User: The target is the KH-like domain of the GTPase Der from Parasynechococcus marenigrum.

Target sequence: RRVSTSVVNEVLKEALSWRSPPTTRGGRQGRLYYGTQVASRPPSFTLFVNDPKLFGDTYRRYVERQIREGLGFDGTPVKLYWRGKQ

Starting nanobody: EVQLVESGGGTVQPGGSLRLSCEVSGTNFRILDMGWDRQAPGKQRELVATIADDGELDYADSVKGRFAISRDKDKNTVYLEMNNLKPEDTAVYYCDVLSVNTITGIPSWSWGQGTQVTVSS

A model of the two together, with the target as the first chain:
């Protein structure tokens, strides 16, 4: 099943509004700019961020949950790829 | 496809100032984030400053209080005002942009060719 990019980004925007990424001890905060679906079996999404290292495991699980529930993939493994500059 | 054109680099004395500019051009794109990275000889490229589409700013600790990033949305141009320059600021400064193609929906990072900044006594 494929989901449109606009719907993906609506869910991501909602998720970020409820819980912002934590700020690291260095004072930098993660920013998630854009997401797009790159595969459907399993549903897989690339998330474009400022720096993947700023997104810890806890926050990554939160975003994964928001995508799964918000896009209607409950009970389905989803894969998220966190891509920064490079 | 976008193209980035940097300007404003040069050689200055310690304590001096420079203003870098970078214009982004092309067709069918929307900018999500703009910024500057730098790379000194023998070192990894590092973040200097970014400005997101919503105006949120980010600075490396080493430049906070000395550098200021800004942009002109109408001209798709990002600026870096560098004040109180130090020898350790010597590097090639690269303009960068995260954009999305408005026809394909495909995002990409793009980089300029770089402009040399040299701070020497």
């Amino acid at each position: 099943r494929r989901v449109s990019t606009s719907v993906v980004n609506e869910v991501l925007k909602e998720a970020l509004s409820w819980r912002s990424p934590p700020t690291t001890r260095g004072g930098r905060q993660g920013r998630l700019y854009y997401g797009t679906q790159v595969a459907s079996r399993p549903p897989s999404f690339t998330l474009f961020v400022n720096d993947p290292k700023l997104f810890g495991d806890t926050y990554r699980r939160y975003v994964e949950r928001q995508i799964r529930e918000g896009l209607g993939f409950d009970g389905t493994p989803v894969k998220l790829y966190w891509r920064g500059k490079q | 496809e976008v193209q980035l054109v940097e300007s404003g680099g040069g050689t200055v004395q310690p304590g001096g100032s420079l203003r870098l500019s970078c214009e982004v051009s092309g067709t069918n794109f929307r900018i999500l984030d703009m910024g500057w990275d730098r790379q000194a000889p023998g070192k990894q490229r590092e973040l200097v400053a970014t400005i997101a589409d919503d105006g949120e700013l980010d600075y490396a600790d080493s430049v906070k209080g000395r550098f200021a990033i800004s942009r002109d949305k109408d001209k798709n141009t990002v600026y870096l005002e560098m004040n109180n320059l130090k020898p350790e600021d010597t590097a090639v400064y690269y303009c960068d942009v995260l954009s999305v193609n408005t026809i394909t929906g495909i995002p990409s990072w793009s980089w300029g060719q770089g402009t040399q900044v040299t701070v020497s006594s």

Expert: Every structure and binding outcome here is a computed prediction rather than a measurement.

User: Does the swap D58E in the binder's CDR2 leave the target bound more firmly?

Expert: No, about as firmly, by prediction. Asp58 and the longer Glu58 both form a salt bridge with target Arg28, so either acid seems to serve. The starting design remains the template, the best so far, on which each trial builds.

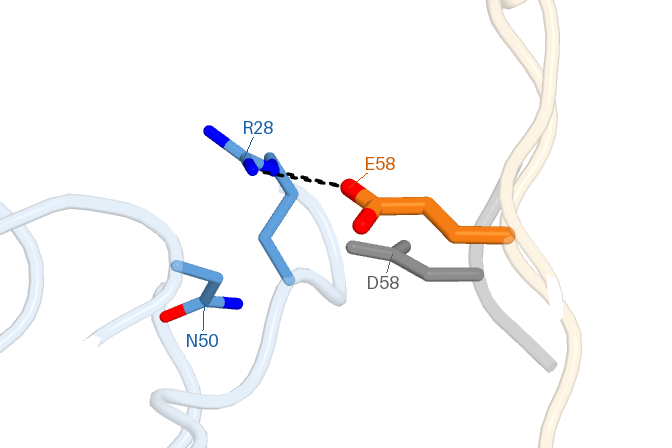
D58E beside target Arg28 and Asn50, with the old side chain gray, the new one orange and target residues blue. Here and below, any dashes link polar atoms that lie close in one sampled model; the discussion ignores those that don't recur across predictions.

User: Estimate whether P107F in CDR3 improves, impairs or maintains binding.

Expert: It likely impairs it severely. Pro107 rests against target Tyr34 and Phe48, whereas the variant cannot be placed reliably. A phenyl ring may be too bulky there.

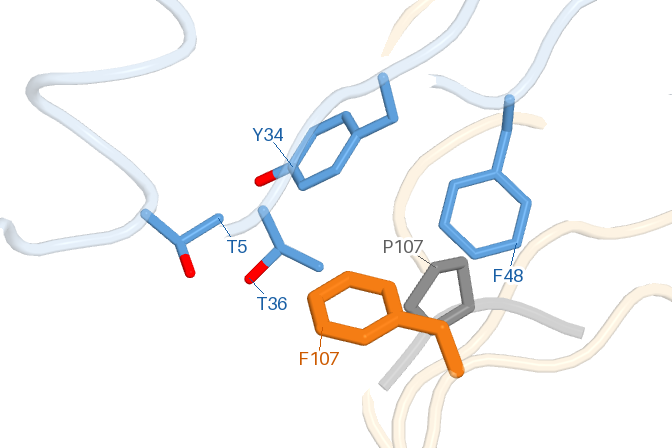
P107F with target Thr5, Tyr34, Thr36 and Phe48.

User: Tell me whether V100M in CDR3 affects binding.

Expert: It seems to: predicted binding weakens sharply. Val100 lies against target Tyr34. The variant's pose is uncertain, but long, flexible methionine may fit that ring less well than compact valine.

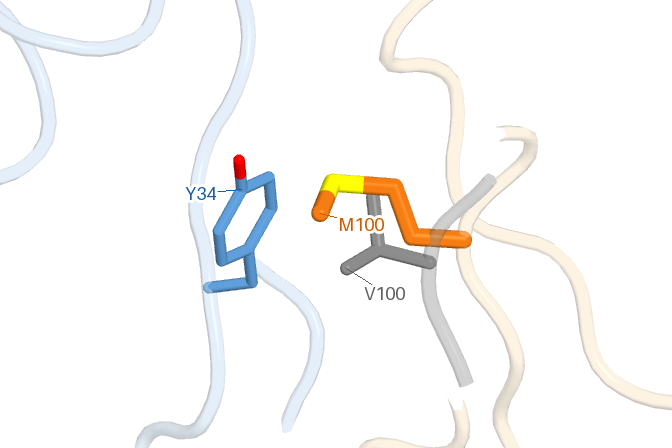
V100M beside target Tyr34.

User: Should A52Q in CDR2 be avoided?

Expert: Yes, modelled binding drops. Ala52 only grazes target Arg31, and no dependable pose emerges with glutamine, which perhaps needs more room.

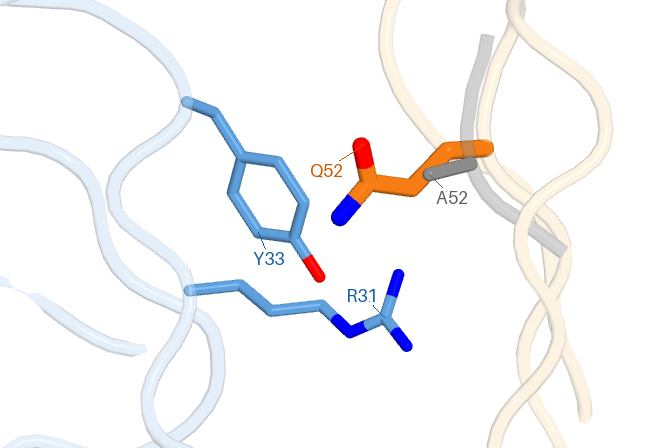
A52Q near target Arg31 and Tyr33.

User: If we make L32F+D33F in CDR1, do we lose affinity?

Expert: Yes, predicted affinity falls. Binder Leu32 touches target Tyr33 and Tyr34, while Asp33 hydrogen-bonds to that Tyr33. Phenylalanine's side chain cannot make this bond, but with paired swaps and an unresolved pose, neither can be singled out.

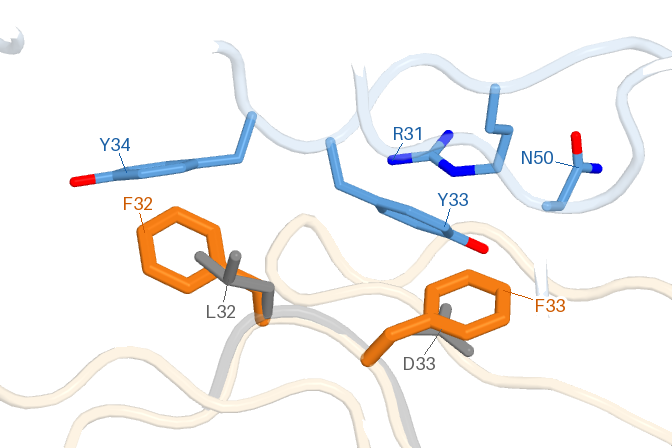
L32F+D33F laid onto the template's pose, with target Arg31, Tyr33, Tyr34 and Asn50.

User: Does L32R+V100I hold the target more firmly than the template does?

Expert: No, far less firmly, by prediction. Binder Leu32 and Val100 both contact target Tyr34, and the variant has no trustworthy placement. Added charge or bulk could disturb this nonpolar packing.

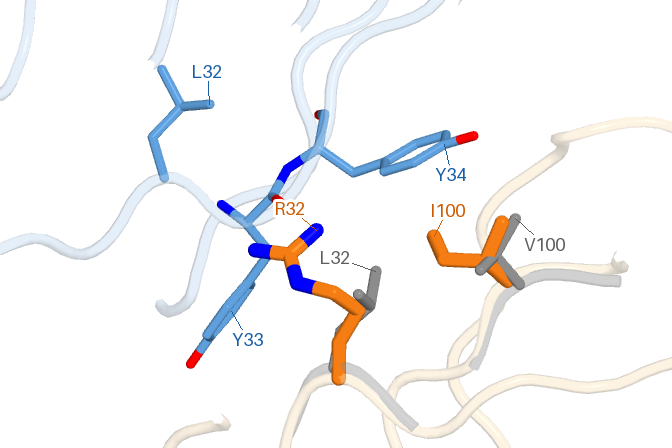
L32R+V100I laid onto the template's pose, with target Leu32, Tyr33 and Tyr34.

User: Estimate what G105D in CDR3 does to binding.

Expert: It likely improves it. Gly105 merely brushes target Tyr34, whereas Asp105 settles against Thr5 in a target helix. Having a side chain here apparently extends the interface. G105D joins the template.

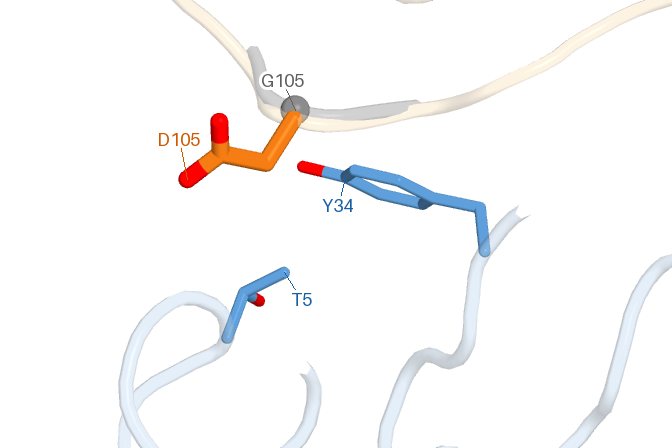
G105D with target Thr5 and Tyr34.

User: Tell me whether E56W+P107A affects binding.

Expert: It seems to: predicted binding improves. In CDR2, Trp56 lies against target Arg31 as glutamate does, but offers a broad ring, a good partner for arginine. Ala107 keeps proline's contacts with target Tyr34 and Phe48 while losing Thr36, and Asp105 gains a backbone hydrogen bond to Tyr34. Either swap could be responsible, and both enter the template.

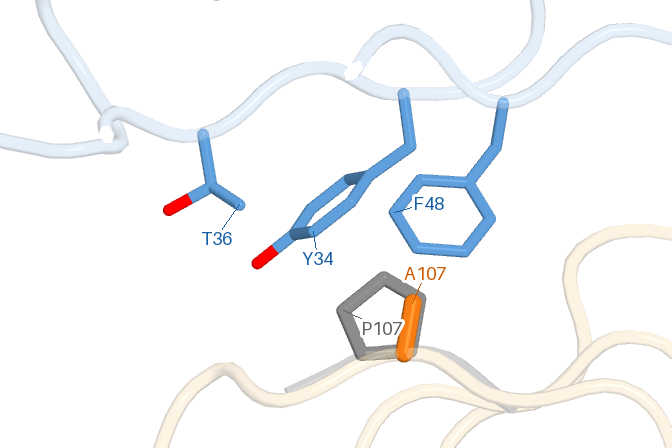
P107A with target Tyr34, Thr36 and Phe48.

User: Should R30W in CDR1 be avoided?

Expert: Not necessarily; it is predicted to be neutral. Trp30 leans on target Tyr34, which Arg30 scarcely reaches, yet the added contact brings no evident benefit. The template keeps arginine.

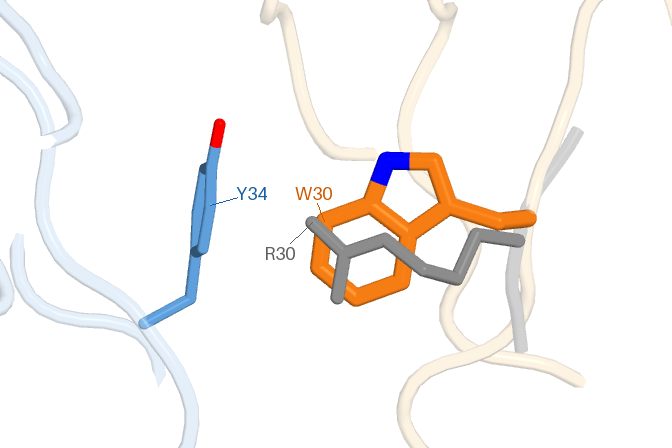
R30W beside target Tyr34.

User: If we make V100Q, do we lose affinity?

Expert: Yes, computed affinity falls steeply. Valine's packing against target Tyr34 gives way to an uncertain pose. Since polar glutamine and nonpolar methionine both fare badly, shape probably matters here.

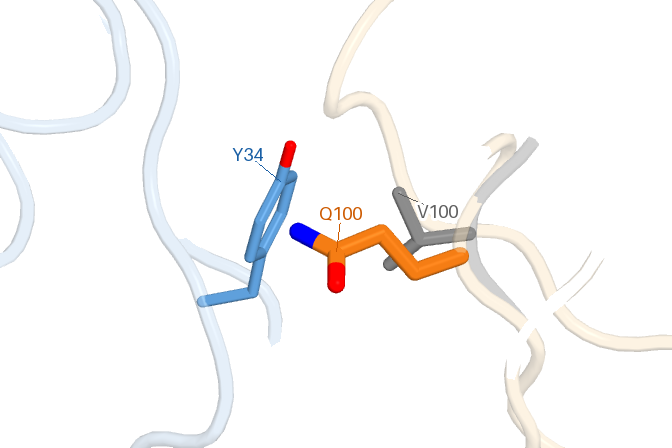
V100Q laid onto the template's pose, beside target Tyr34.

User: Does D33T+D58E leave the target bound more firmly?

Expert: Yes, more firmly, as modelled. Thr33 loses aspartate's hydrogen bond to target Tyr33 but still rests against it. Glu58 keeps the salt bridge to target Arg28 and adds a hydrogen bond to Asn50, plausibly through its longer reach.

Elsewhere, Trp56 gains contact with target Tyr33 and Asn50, Asp105 hydrogen-bonds to target Thr5, and binder Leu32 leaves Tyr33. D58E alone is neutral in the starting design, so the gain may come from D33T or from swaps acting together. Both join the template.

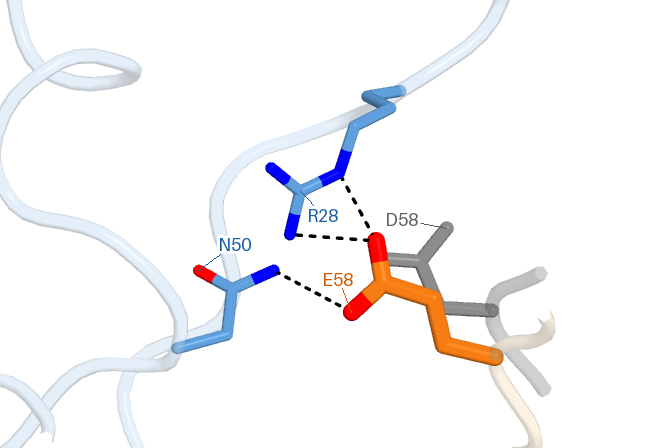
D58E with target Arg28 and Asn50.

User: Estimate whether S99T in CDR3 improves, impairs or maintains binding.

Expert: It likely maintains it. Neither serine nor the similar threonine makes lasting contact with the target, and the template keeps Ser99.

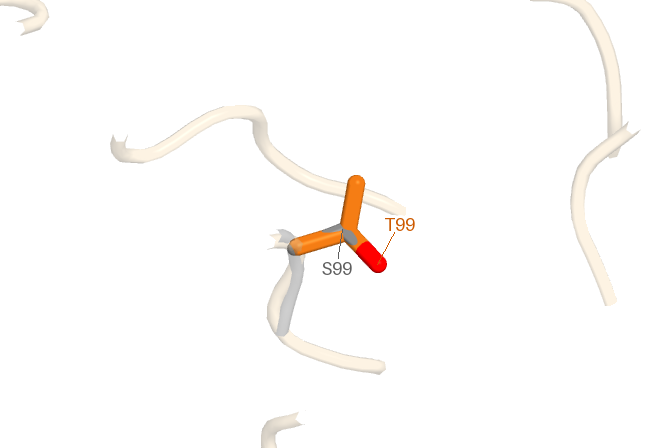
S99T, with no target residue close enough to draw.

User: Tell me whether I106G in CDR3 affects binding.

Expert: It seems to: predicted binding weakens greatly. Neither residue touches the target consistently, so direct contacts don't explain it. The binder adopts a different pose, perhaps because glycine loosens the loop carrying Asp105 and Ala107.

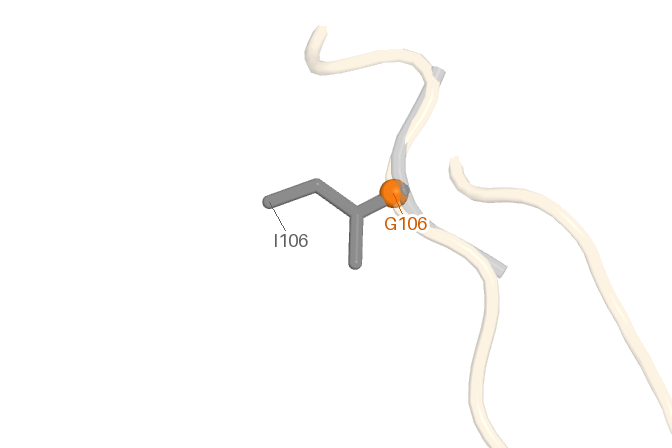
I106G with the template laid onto the new pose and no target residue near enough to draw.

User: Should D96H+L98M in CDR3 be avoided?

Expert: Yes, expected binding drops sharply. His96 still touches target Lys85 but lacks aspartate's salt bridge. Met98 contacts target Tyr33 and Phe48 as leucine does, and framework Trp111 gains contact with target Gln86. The lost charge pair is a plausible cause, though methionine may contribute.

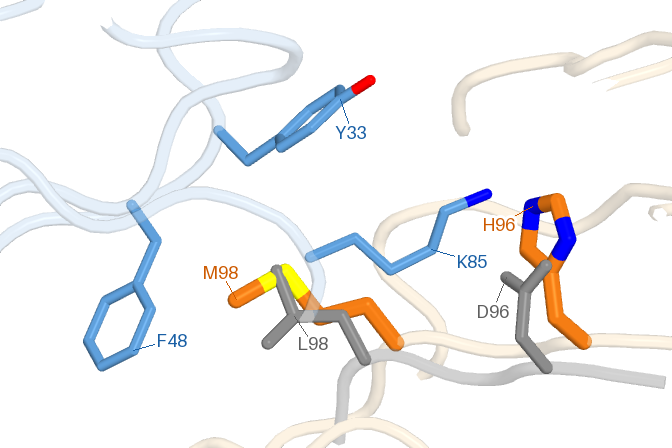
D96H+L98M with target Tyr33, Phe48 and Lys85.

User: If we make W109F in CDR3, do we lose affinity?

Expert: Yes, a large loss is predicted. Trp109 spans target Tyr33, Gly84 and Lys85, while Phe109 meets Phe48 instead. The pose shifts, and Asp105 loses its backbone hydrogen bond to target Tyr34. The smaller ring apparently cannot cover the same stretch.

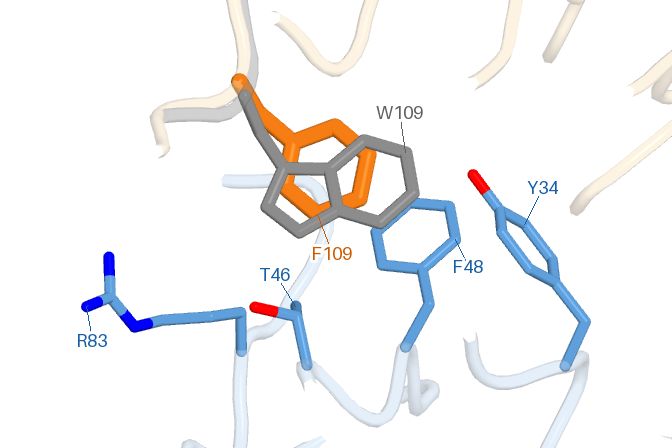
W109F with the template laid onto the new pose, showing target Tyr34, Thr46, Phe48 and Arg83.

User: Does L32S+D105E hold the target more firmly than the template does?

Expert: No, less firmly, by prediction. Binder Leu32 presses against target Tyr34, whereas Ser32 only skims Tyr33 and Tyr34. Glu105 preserves aspartate's contacts with target Thr5 and Tyr34. That suggests the cost lies in lost leucine packing, although neither swap is tested alone.

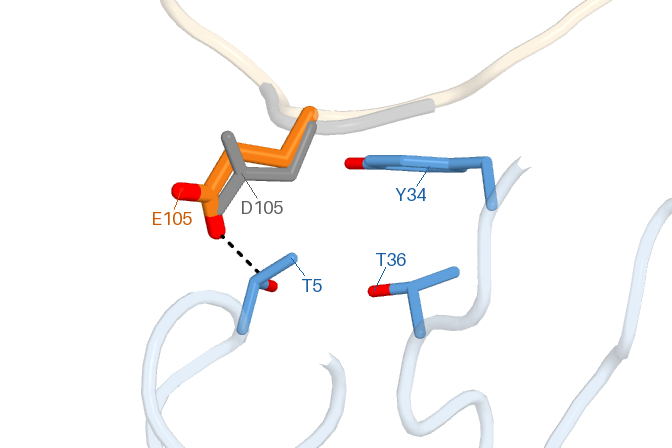
D105E with target Thr5, Tyr34 and Thr36.

User: Estimate what L98I+D105F does to binding.

Expert: It likely impairs it severely, and the variant finds no convincing pose. Isoleucine branches nearer the backbone than Leu98 and may fit target Tyr33 and Phe48 poorly, while phenylalanine lacks Asp105's polar group for bonding to target Thr5. Either could explain the loss.

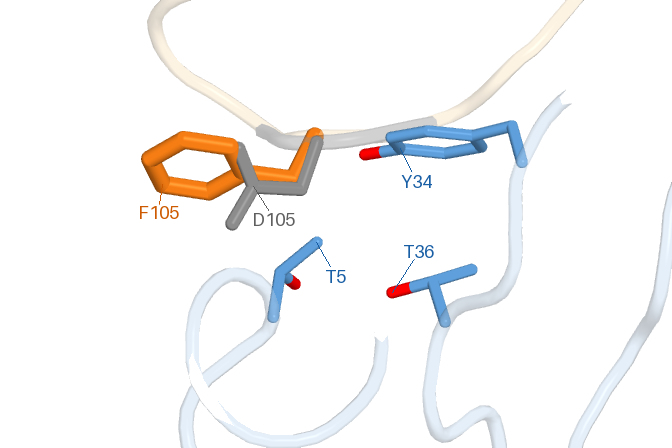
D105F laid onto the template's pose, with target Thr5, Tyr34 and Thr36.

User: Which design comes out best, and what does this target want from a binder?

Expert: The best carries D33T+E56W+D58E+G105D+P107A and is predicted to bind far better than the start, with a confidently modelled interface.

Final sequence: EVQLVESGGGTVQPGGSLRLSCEVSGTNFRILTMGWDRQAPGKQRELVATIADDGWLEYADSVKGRFAISRDKDKNTVYLEMNNLKPEDTAVYYCDVLSVNTITDIASWSWGQGTQVTVSS

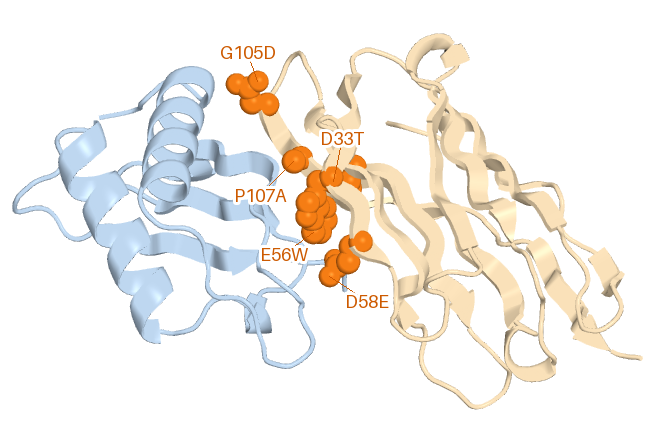
The final complex, with the target pale blue, the binder pale orange and side chains that differ from the start as orange spheres.

The predictions favor closely fitted packing against the target's aromatic strand residues Tyr33, Tyr34 and Phe48. The binder supplies nonpolar Leu32 and Leu98, compact Val100, small residues at 52 and 107, and the large ring of Trp109. Thr33 and Trp56 also fit here, though each arrives in a paired swap.

Around that patch, they favor acids facing the target's basic loops: Asp37 and Asp96 for Lys85, Asp54 for Arg31, and Glu58 for Arg28. Binder Asp105 adds a polar contact with target Thr5.

They argue against long or bulky side chains at binder positions 52, 100 and 107, a smaller ring at 109 and, less certainly, replacing Leu32 or Asp96. They also disfavor glycine at 106, where isoleucine seems to matter without steadily touching the target.